The starting design is an 86-residue minibinder modelled against a PilZ domain-containing protein from Novosphingobium. It lays two helices across a patch of target strands and loops.

Target sequence: MLVKRAAGHEGNSWGAAPRGPVITATYRRGVLRAKVSVSELTCRSARIDSMDAVKPGMLVWITLPGLEARPATVDWTSGFTAGLSFEAPLHPAILDAILDGRIGSVH

Starting binder: NEGEVDVERYLRFIITDLERALRSGVQSLEVAFEFVRDNLRILARRSKGKLRVSPSILREARRVARDNPDLLEKVLRAMEEAERQQ

Computed backbone of the complex, before any changes:
Amino acid sequence: MLVKRAAGHEGNSWGAAPRGPVITATYRRGVLRAKVSVSELTCRSARIDSMDAVKPGMLVWITLPGLEARPATVDWTSGFTAGLSFEAPLHPAILDAILDGRIGSVH
Amino acid sequence: NEGEVDVERYLRFIITDLERALRSGVQSLEVAFEFVRDNLRILARRSKGKLRVSPSILREARRVARDNPDLLEKVLRAMEEAERQQ
């Protein structure tokens, strides 16, 4: 989808940073399980970076810090980046806590 | 044909995302290492035996993790293991 490519174009430039906090989450697609980089997290969506090759329409599962795994659909891809939409949105207070590092203490 | 992985670009991405994770400060060094290890394994598999870590990538890894010598050592070992085990 051409309309969705603009969201992912600038995050991979040499020296450029994605906007907002970057966190690491657990990603699952079938039997593949890996840590991935999550950025541009909103209540309804996220950008992930990983070496896994996905296509729009695929179902994946993301475990954000302190939360249960949640289903997401791949909306678009660009290189090693994918845009995801959550099946059920995050509560805004939970989103804020994740972005502030108040949830998901490492063990 | 179009599924061929650009190994150098993807290795640079892994190092860039490690840098961003370290700067964010919201997660442990162990989780940052797990990101690198997991994605090196996926990349090695997708590269079909063609994964090679260039001197340029090694320099970037050293620069990014210079304040975390234990992490750097683990990252460099994971890169060596990915090359060896592919």

On the binder's first helix, Tyr10, Phe13 and Ile14 gather around target Met51, while Asp17, Arg20 and Ser24 continue toward the loop holding target Val22. The second helix runs along the strand bearing target Lys35 and brings Asn39, Ile42, Leu43 and Arg46 back to Met51.

All the structures and binding outcomes here come from computation, and none has been measured. Each mutant is built on and compared with the reference, meaning the best design so far. Swaps always use binder numbering.

## Mutant 1: F13Y and F35W

Binder Phe13 rests against target Asp49, Ser50, Met51 and Phe80, and binder Phe35 covers target Lys35, Val36 and Ser37. When you put F13Y and F35W into the binder, predicted affinity falls sharply. The model cannot place the mutant reliably, so there are no new contacts to read. Both rings grow and either could crowd the interface, but this pair cannot tell us which. Neither swap is kept.

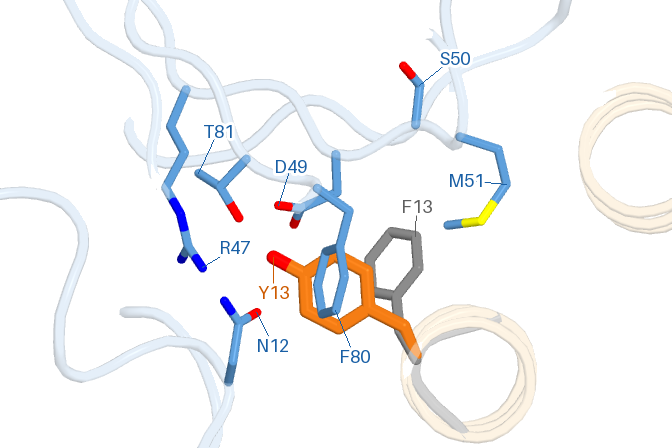
F13Y overlaid on the reference pose near target Asp49, Met51 and Phe80, with the old side chain gray, the new one orange and target residues blue. Here and below, any dashes link polar atoms that lie close in one sampled model; the text goes by what most predictions agree on, which may be fewer bonds.

## Mutant 2: N39L

Binder Asn39 hydrogen-bonds to the backbone of target Lys35 and Met51 and also leans on Met51. Carrying N39L, the modelled complex appears far less stable than the reference, with no dependable pose. Leucine is similar in size but cannot make those bonds, so it probably leaves target backbone groups covered and unpartnered. Asn39 stays.

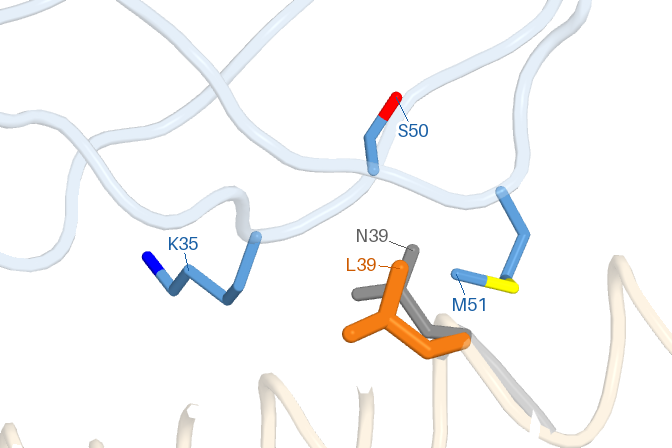
N39L overlaid on the reference pose beside target Lys35, Ser50 and Met51.

## Mutant 3: R46L

Binder Arg46 hydrogen-bonds to the backbone of target Met51 and touches target Ala53. By the model's reckoning, R46L makes a much weaker binder, and its placement is uncertain. Leucine has neither arginine's reach nor its hydrogen-bond donors, which suggests that the backbone bond matters. The swap is dropped.

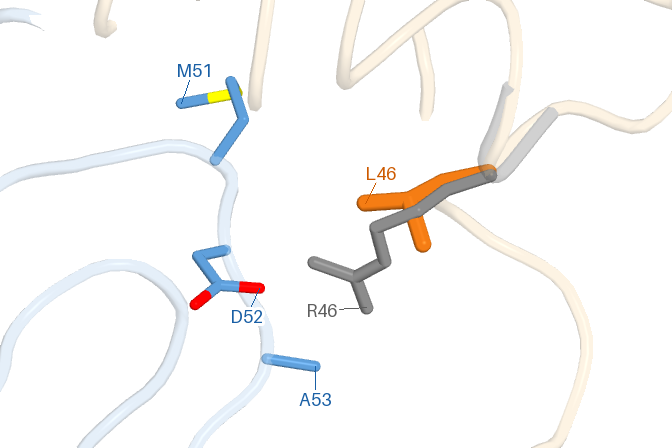
R46L overlaid on the reference pose near target Met51, Asp52 and Ala53.

## Mutant 4: D38K

Binder Asp38 sits against target Ala34 and hydrogen-bonds to the backbone of target Lys35. Given D38K, predicted binding drops steeply, and no trustworthy pose emerges. A carboxylate can accept a bond from a backbone NH, whereas lysine cannot, and the added positive charge may also repel target Lys35. Asp38 stays.

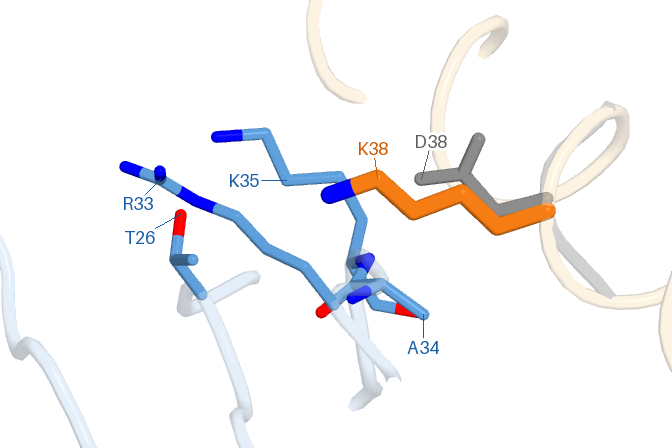
D38K overlaid on the reference pose near target Arg33, Ala34 and Lys35.

## Mutant 5: R20Q and N39I

Binder Arg20 lies against target Pro18 and Val22, while binder Asn39 links the backbone of target Lys35 and Met51. From what the model says, R20Q with N39I likely diminishes binding greatly. The pose is unresolved. Isoleucine lacks the same amide that leucine did, which could be explanation enough, but the share due to R20Q is unknown. Both are discarded.

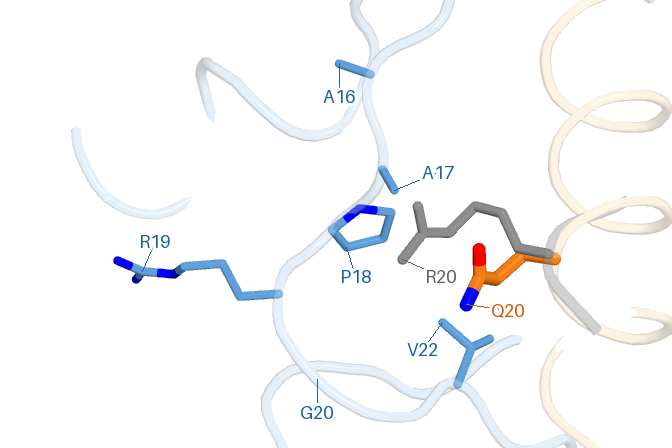
R20Q overlaid on the reference pose near target Pro18, Gly20 and Val22.

## Mutant 6: D17Q

Binder Asp17 touches and hydrogen-bonds to target Ser37, close to the negatively charged target Asp49. The D17Q mutant probably binds much more strongly, according to the model. Gln17 now settles against Asp49, although the Ser37 bond is absent from this pose. The likely gain is relief of charge repulsion, since a neutral amide stays polar without pushing against the target's carboxylate. This mutant becomes the reference.

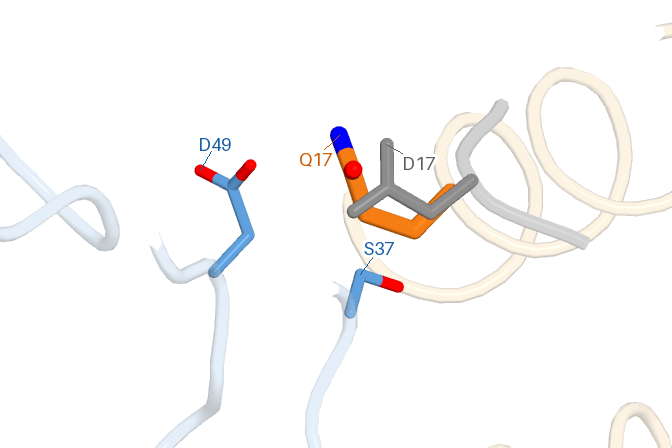
D17Q with target Ser37 and Asp49.

## Mutant 7: I14P and R20I

Binder Ile14 touches target Met51, and binder Arg20 meets target Pro18 and Val22. When you put in I14P and R20I, predicted affinity roughly holds. Pro14 only grazes Met51, Ile20 has no consistent partner, and the pose shifts, bringing binder Phe13 against target Ser50.

That tolerance is surprising, since proline usually disrupts a helix. The shift may compensate, but the contacts do not really explain it. The reference is unchanged.

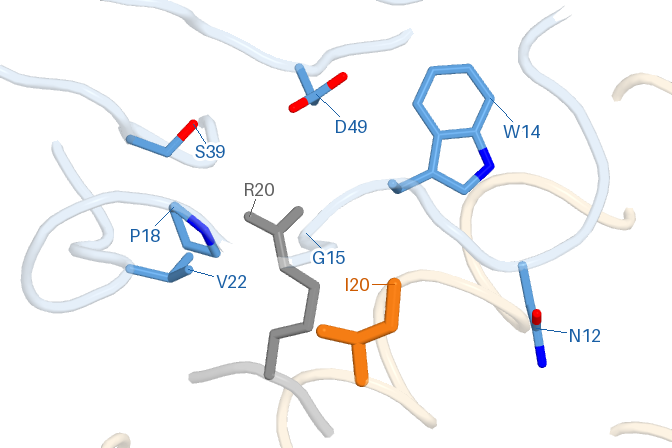
R20I near target Trp14, Pro18 and Val22.

## Mutant 8: S24M and Q27V

Binder Ser24 hydrogen-bonds to the backbone of target Val22. Gln27, in the binder's connecting loop, lies against target Ile23 and Thr24 and bonds to the Thr24 backbone. Carrying S24M and Q27V, the modelled complex appears less stable than the reference. Met24 reaches target Pro21, while Val27 hardly meets Thr24. Trading backbone bonds for modest nonpolar contact seems a poor exchange, though the two effects cannot be separated. Neither swap is kept.

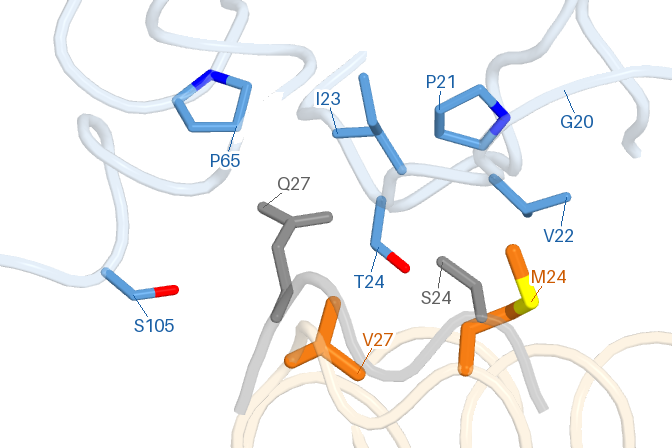
S24M and Q27V near target Pro21, Val22, Ile23 and Thr24.

## Mutant 9: F35W

Binder Phe35 spans target Lys35, Val36 and Ser37, and this time it changes alone. By the model's reckoning, F35W is a far weaker binder than the reference. Trp35 retains only Val36, and binder Arg20 loses target Pro18. The larger ring probably cannot lie along the strand as phenylalanine does, disturbing the fit farther away. Phe35 stays.

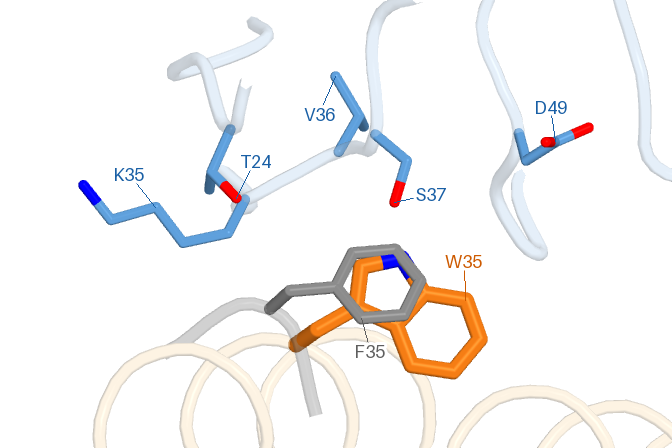
F35W beside target Lys35, Val36 and Ser37.

## Mutant 10: Q27R and E34G

Binder Gln27 holds the backbone of target Thr24, and binder Glu34 forms a salt bridge with target Lys35 in the reference. Given Q27R and E34G, predicted binding drops heavily. Arg27 bonds to Thr24 but no longer to its backbone, and Gly34 makes no lasting contact.

The pose shifts too. Binder Tyr10, Ile14 and Arg20 lose target Phe80, Met51 and Pro18 respectively, while binder Phe13 gains target Ser50 and binder Ile42 gains target Ala34. The lost salt bridge, the lost backbone bond and glycine's loosening of the helix could all contribute. Both swaps are dropped.

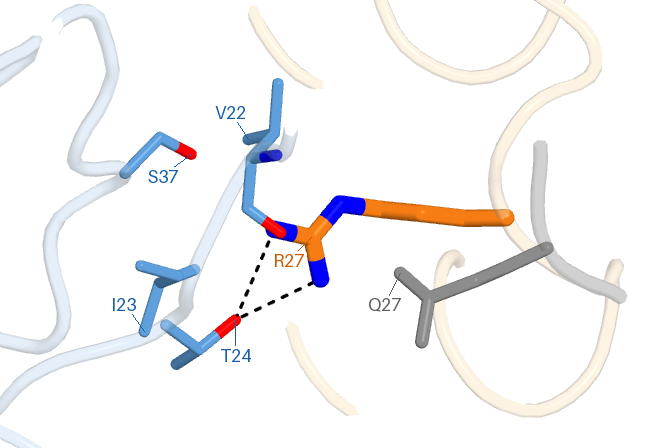
Q27R near target Val22, Ile23 and Thr24, with the old binder overlaid on the new pose.

## Mutant 11: Q27E and R46H

Binder Gln27 and Arg46 bond to the target backbone at Thr24 and Met51 respectively. From what the model says, Q27E with R46H likely diminishes binding. Glu27 keeps the backbone bond and adds another to Thr24, though it loses target Ile23, and binder Phe13 picks up target Ser50. His46 merely brushes target Met51, Asp52 and Ala53. Its missing backbone bond is the likelier cause, in keeping with R46L, but Q27E cannot be cleared. The reference stands.

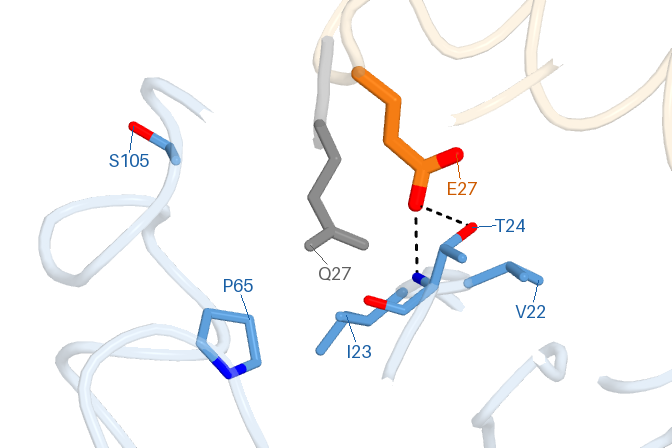
Q27E near target Val22, Ile23 and Thr24.

## Mutant 12: Q27L

Binder Gln27, which contacts target Ile23 and Thr24 and bonds to the latter's backbone, now changes alone. The Q27L mutant probably binds less strongly, going by the prediction. Leu27 still touches Thr24 but loses both the hydrogen bond and Ile23. This exposed stretch of strand apparently suits an amide better than a purely nonpolar side chain. Gln27 stays.

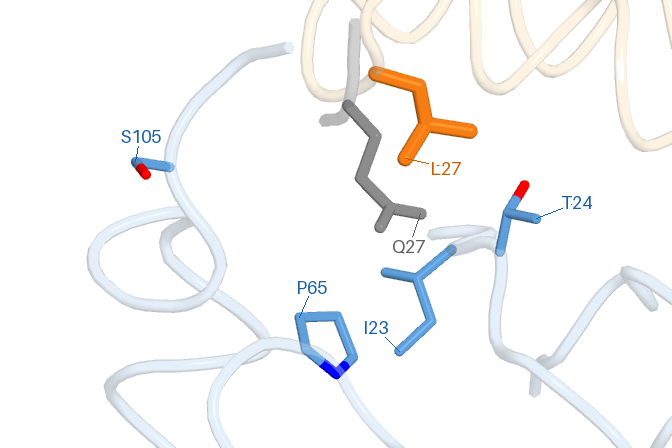
Q27L near target Ile23, Thr24 and Pro65.

## Mutant 13: F13Y

In the reference, binder Phe13 rests on target Asp49, Met51 and Phe80. When you put in F13Y alone, predicted affinity stays about the same. Tyr13 keeps those partners, reaches target Trp14 and hydrogen-bonds to Asp49. The new bond may only repay the cost of taking the hydroxyl out of water. This also points to F35W as the main problem in mutant 1, although that mutant still had Asp17. The swap is not carried forward.

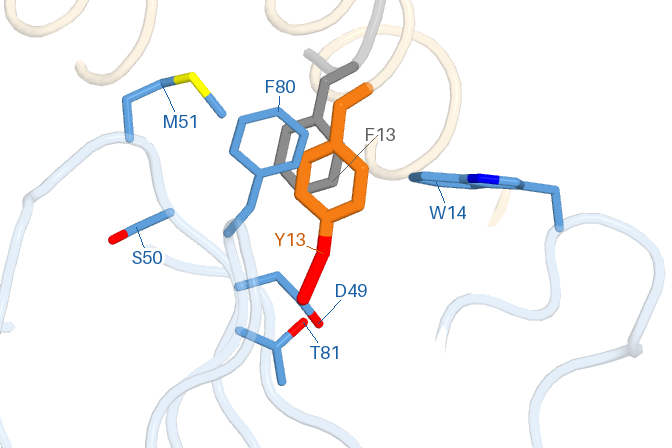
F13Y among target Trp14, Asp49, Met51 and Phe80.

## Mutant 14: Y10F and F35N

Binder Tyr10 leans on target Met51 and Phe80, and binder Phe35 covers target Lys35 through Ser37. Carrying Y10F and F35N, the modelled complex appears much less stable, and its arrangement is uncertain. Replacing a broad ring with a small amide is the more drastic change and the natural suspect, but the loss of the Tyr10 hydroxyl is not tested separately. Both are discarded.

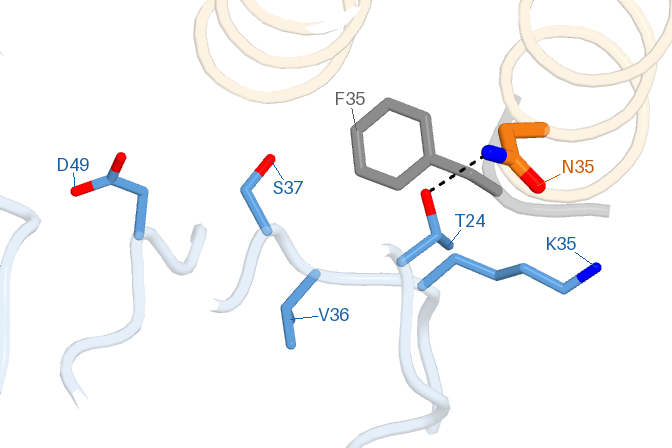
F35N near target Lys35, Val36 and Ser37.

## Mutant 15: Q17T and N39D

Binder Gln17 touches target Asp49. Binder Asn39 contacts target Ser50 and Met51 and makes its backbone bonds to Lys35 and Met51. By the model's reckoning, Q17T with N39D gives a far weaker binder that cannot be positioned reliably. Aspartate keeps asparagine's shape but cannot donate a hydrogen bond, and threonine is shorter than glutamine and less suited to a helix. Either could matter, and neither is kept.

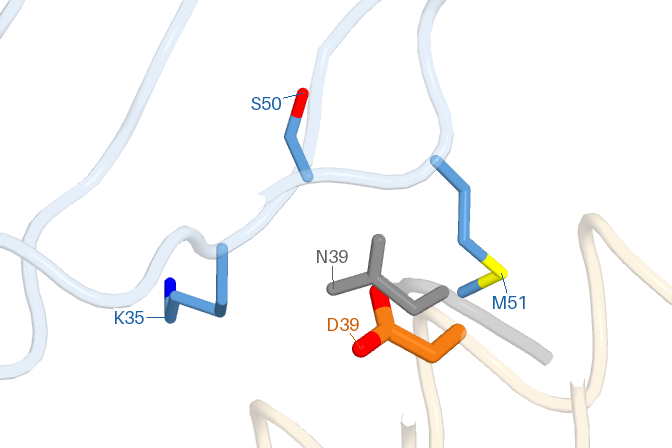
N39D beside target Lys35, Ser50 and Met51.

## Mutant 16: R20Y

Binder Arg20 lies along target Pro18 and Val22. Given R20Y, predicted binding drops sharply, leaving no credible pose. Mutant 7 did without those contacts, so their loss is an unlikely explanation by itself. More plausibly, the rigid ring fits badly beside this target loop. Arg20 stays.

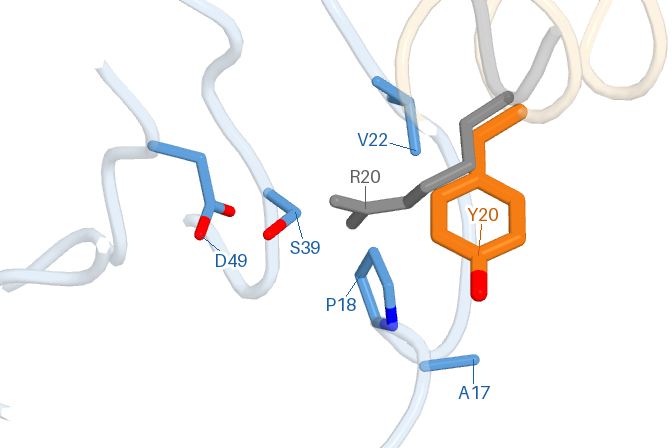
R20Y near target Pro18, Val22 and Ser39.

## Mutant 17: F13R and Q17R

Binder Phe13 contacts target Asp49, Met51 and Phe80, and binder Gln17 also meets Asp49. From what the model says, F13R with Q17R likely weakens binding severely, and no clear pose is found. Positive charges near Asp49 might look attractive, but this pair removes an aromatic ring from the Met51 cluster and puts two long, mutually repelling side chains a turn apart. Their separate effects are unknown, and both are dropped.

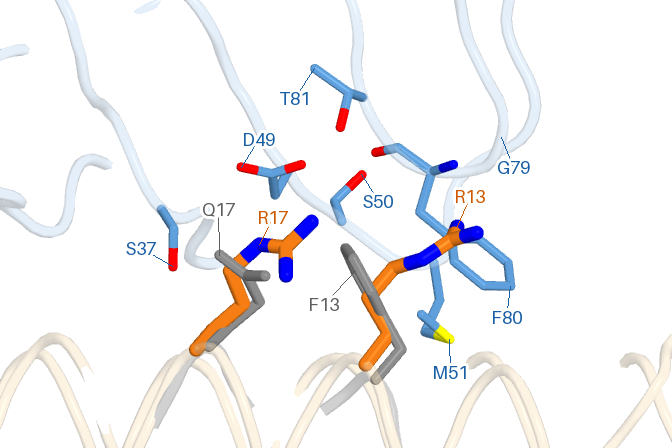
F13R and Q17R overlaid on the reference pose near target Ser37, Asp49, Met51 and Phe80.

## Mutant 18: F35D

Binder Phe35 lies over target Lys35, Val36 and Ser37. The F35D mutant probably binds much less strongly, and the model finds no convincing placement. Aspartate gives up the ring's surface and probably buries a charge, which the nearby lysine does not seem to offset. Together with F35W, this suggests that both size and nonpolar character matter here. Phe35 stays.

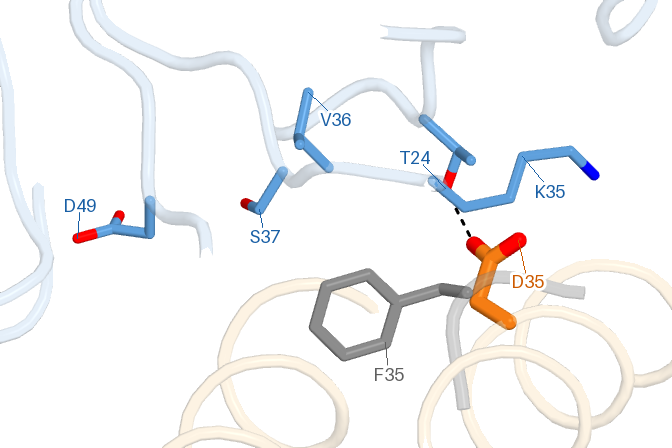
F35D near target Lys35, Val36 and Ser37.

## Mutant 19: V5I and L29P

Binder Val5 is in the N-terminal loop and binder Leu29 is near the start of the second helix, and neither has a steady partner on the target. When you put in V5I and L29P, predicted affinity rises substantially. The new residues also stay off the target, so contacts do not explain the gain. Proline often suits a helix's first turn and may steady the binder's shape, but neither swap can be credited alone. Both are kept.

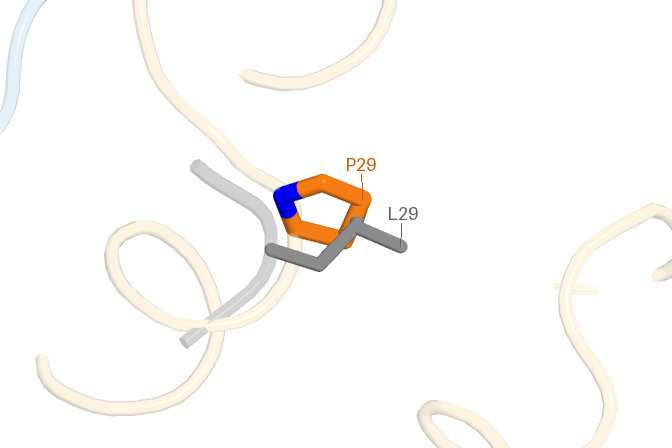
L29P, with no target residue near enough to be drawn.

## What this target wants

The best design is mutant 19, carrying V5I, D17Q and L29P. It is predicted to bind far better than the start, with a confidently modelled interface in which binder Gln17 both touches target Asp49 and hydrogen-bonds to target Ser37.

Final binder: NEGEIDVERYLRFIITQLERALRSGVQSPEVAFEFVRDNLRILARRSKGKLRVSPSILREARRVARDNPDLLEKVLRAMEEAERQQ

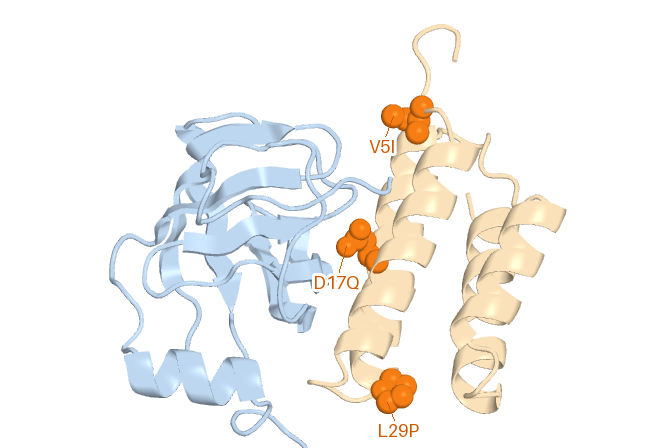
The final complex, with the target pale blue, the binder pale orange and the side chains changed from the start as orange spheres.

The predictions favor polar side chains that pair with the target's exposed backbone: binder Gln27 at Thr24, Asp38 at Lys35, Asn39 at Lys35 and Met51, and Arg46 at Met51. Binder Ser24 and Glu34 appear to help through a backbone bond to target Val22 and a salt bridge to target Lys35, though neither is changed alone.

They also favor phenylalanine at binder position 35, neutral glutamine at 17, and phenylalanine or tyrosine at 13, within a largely nonpolar cluster around target Met51 that includes binder Tyr10, Ile42 and Leu43. Binder positions 14 and 20 have some latitude, and changes away from the interface, like the Ile5 and Pro29 pair, are worth exploring.

What the predictions argue against is a negative charge at binder position 17, a positive one at 38, tyrosine at 20, a larger ring or small polar residue at 35, and nonpolar replacements at 27, 39 or 46 that give up a hydrogen bond to the target's backbone.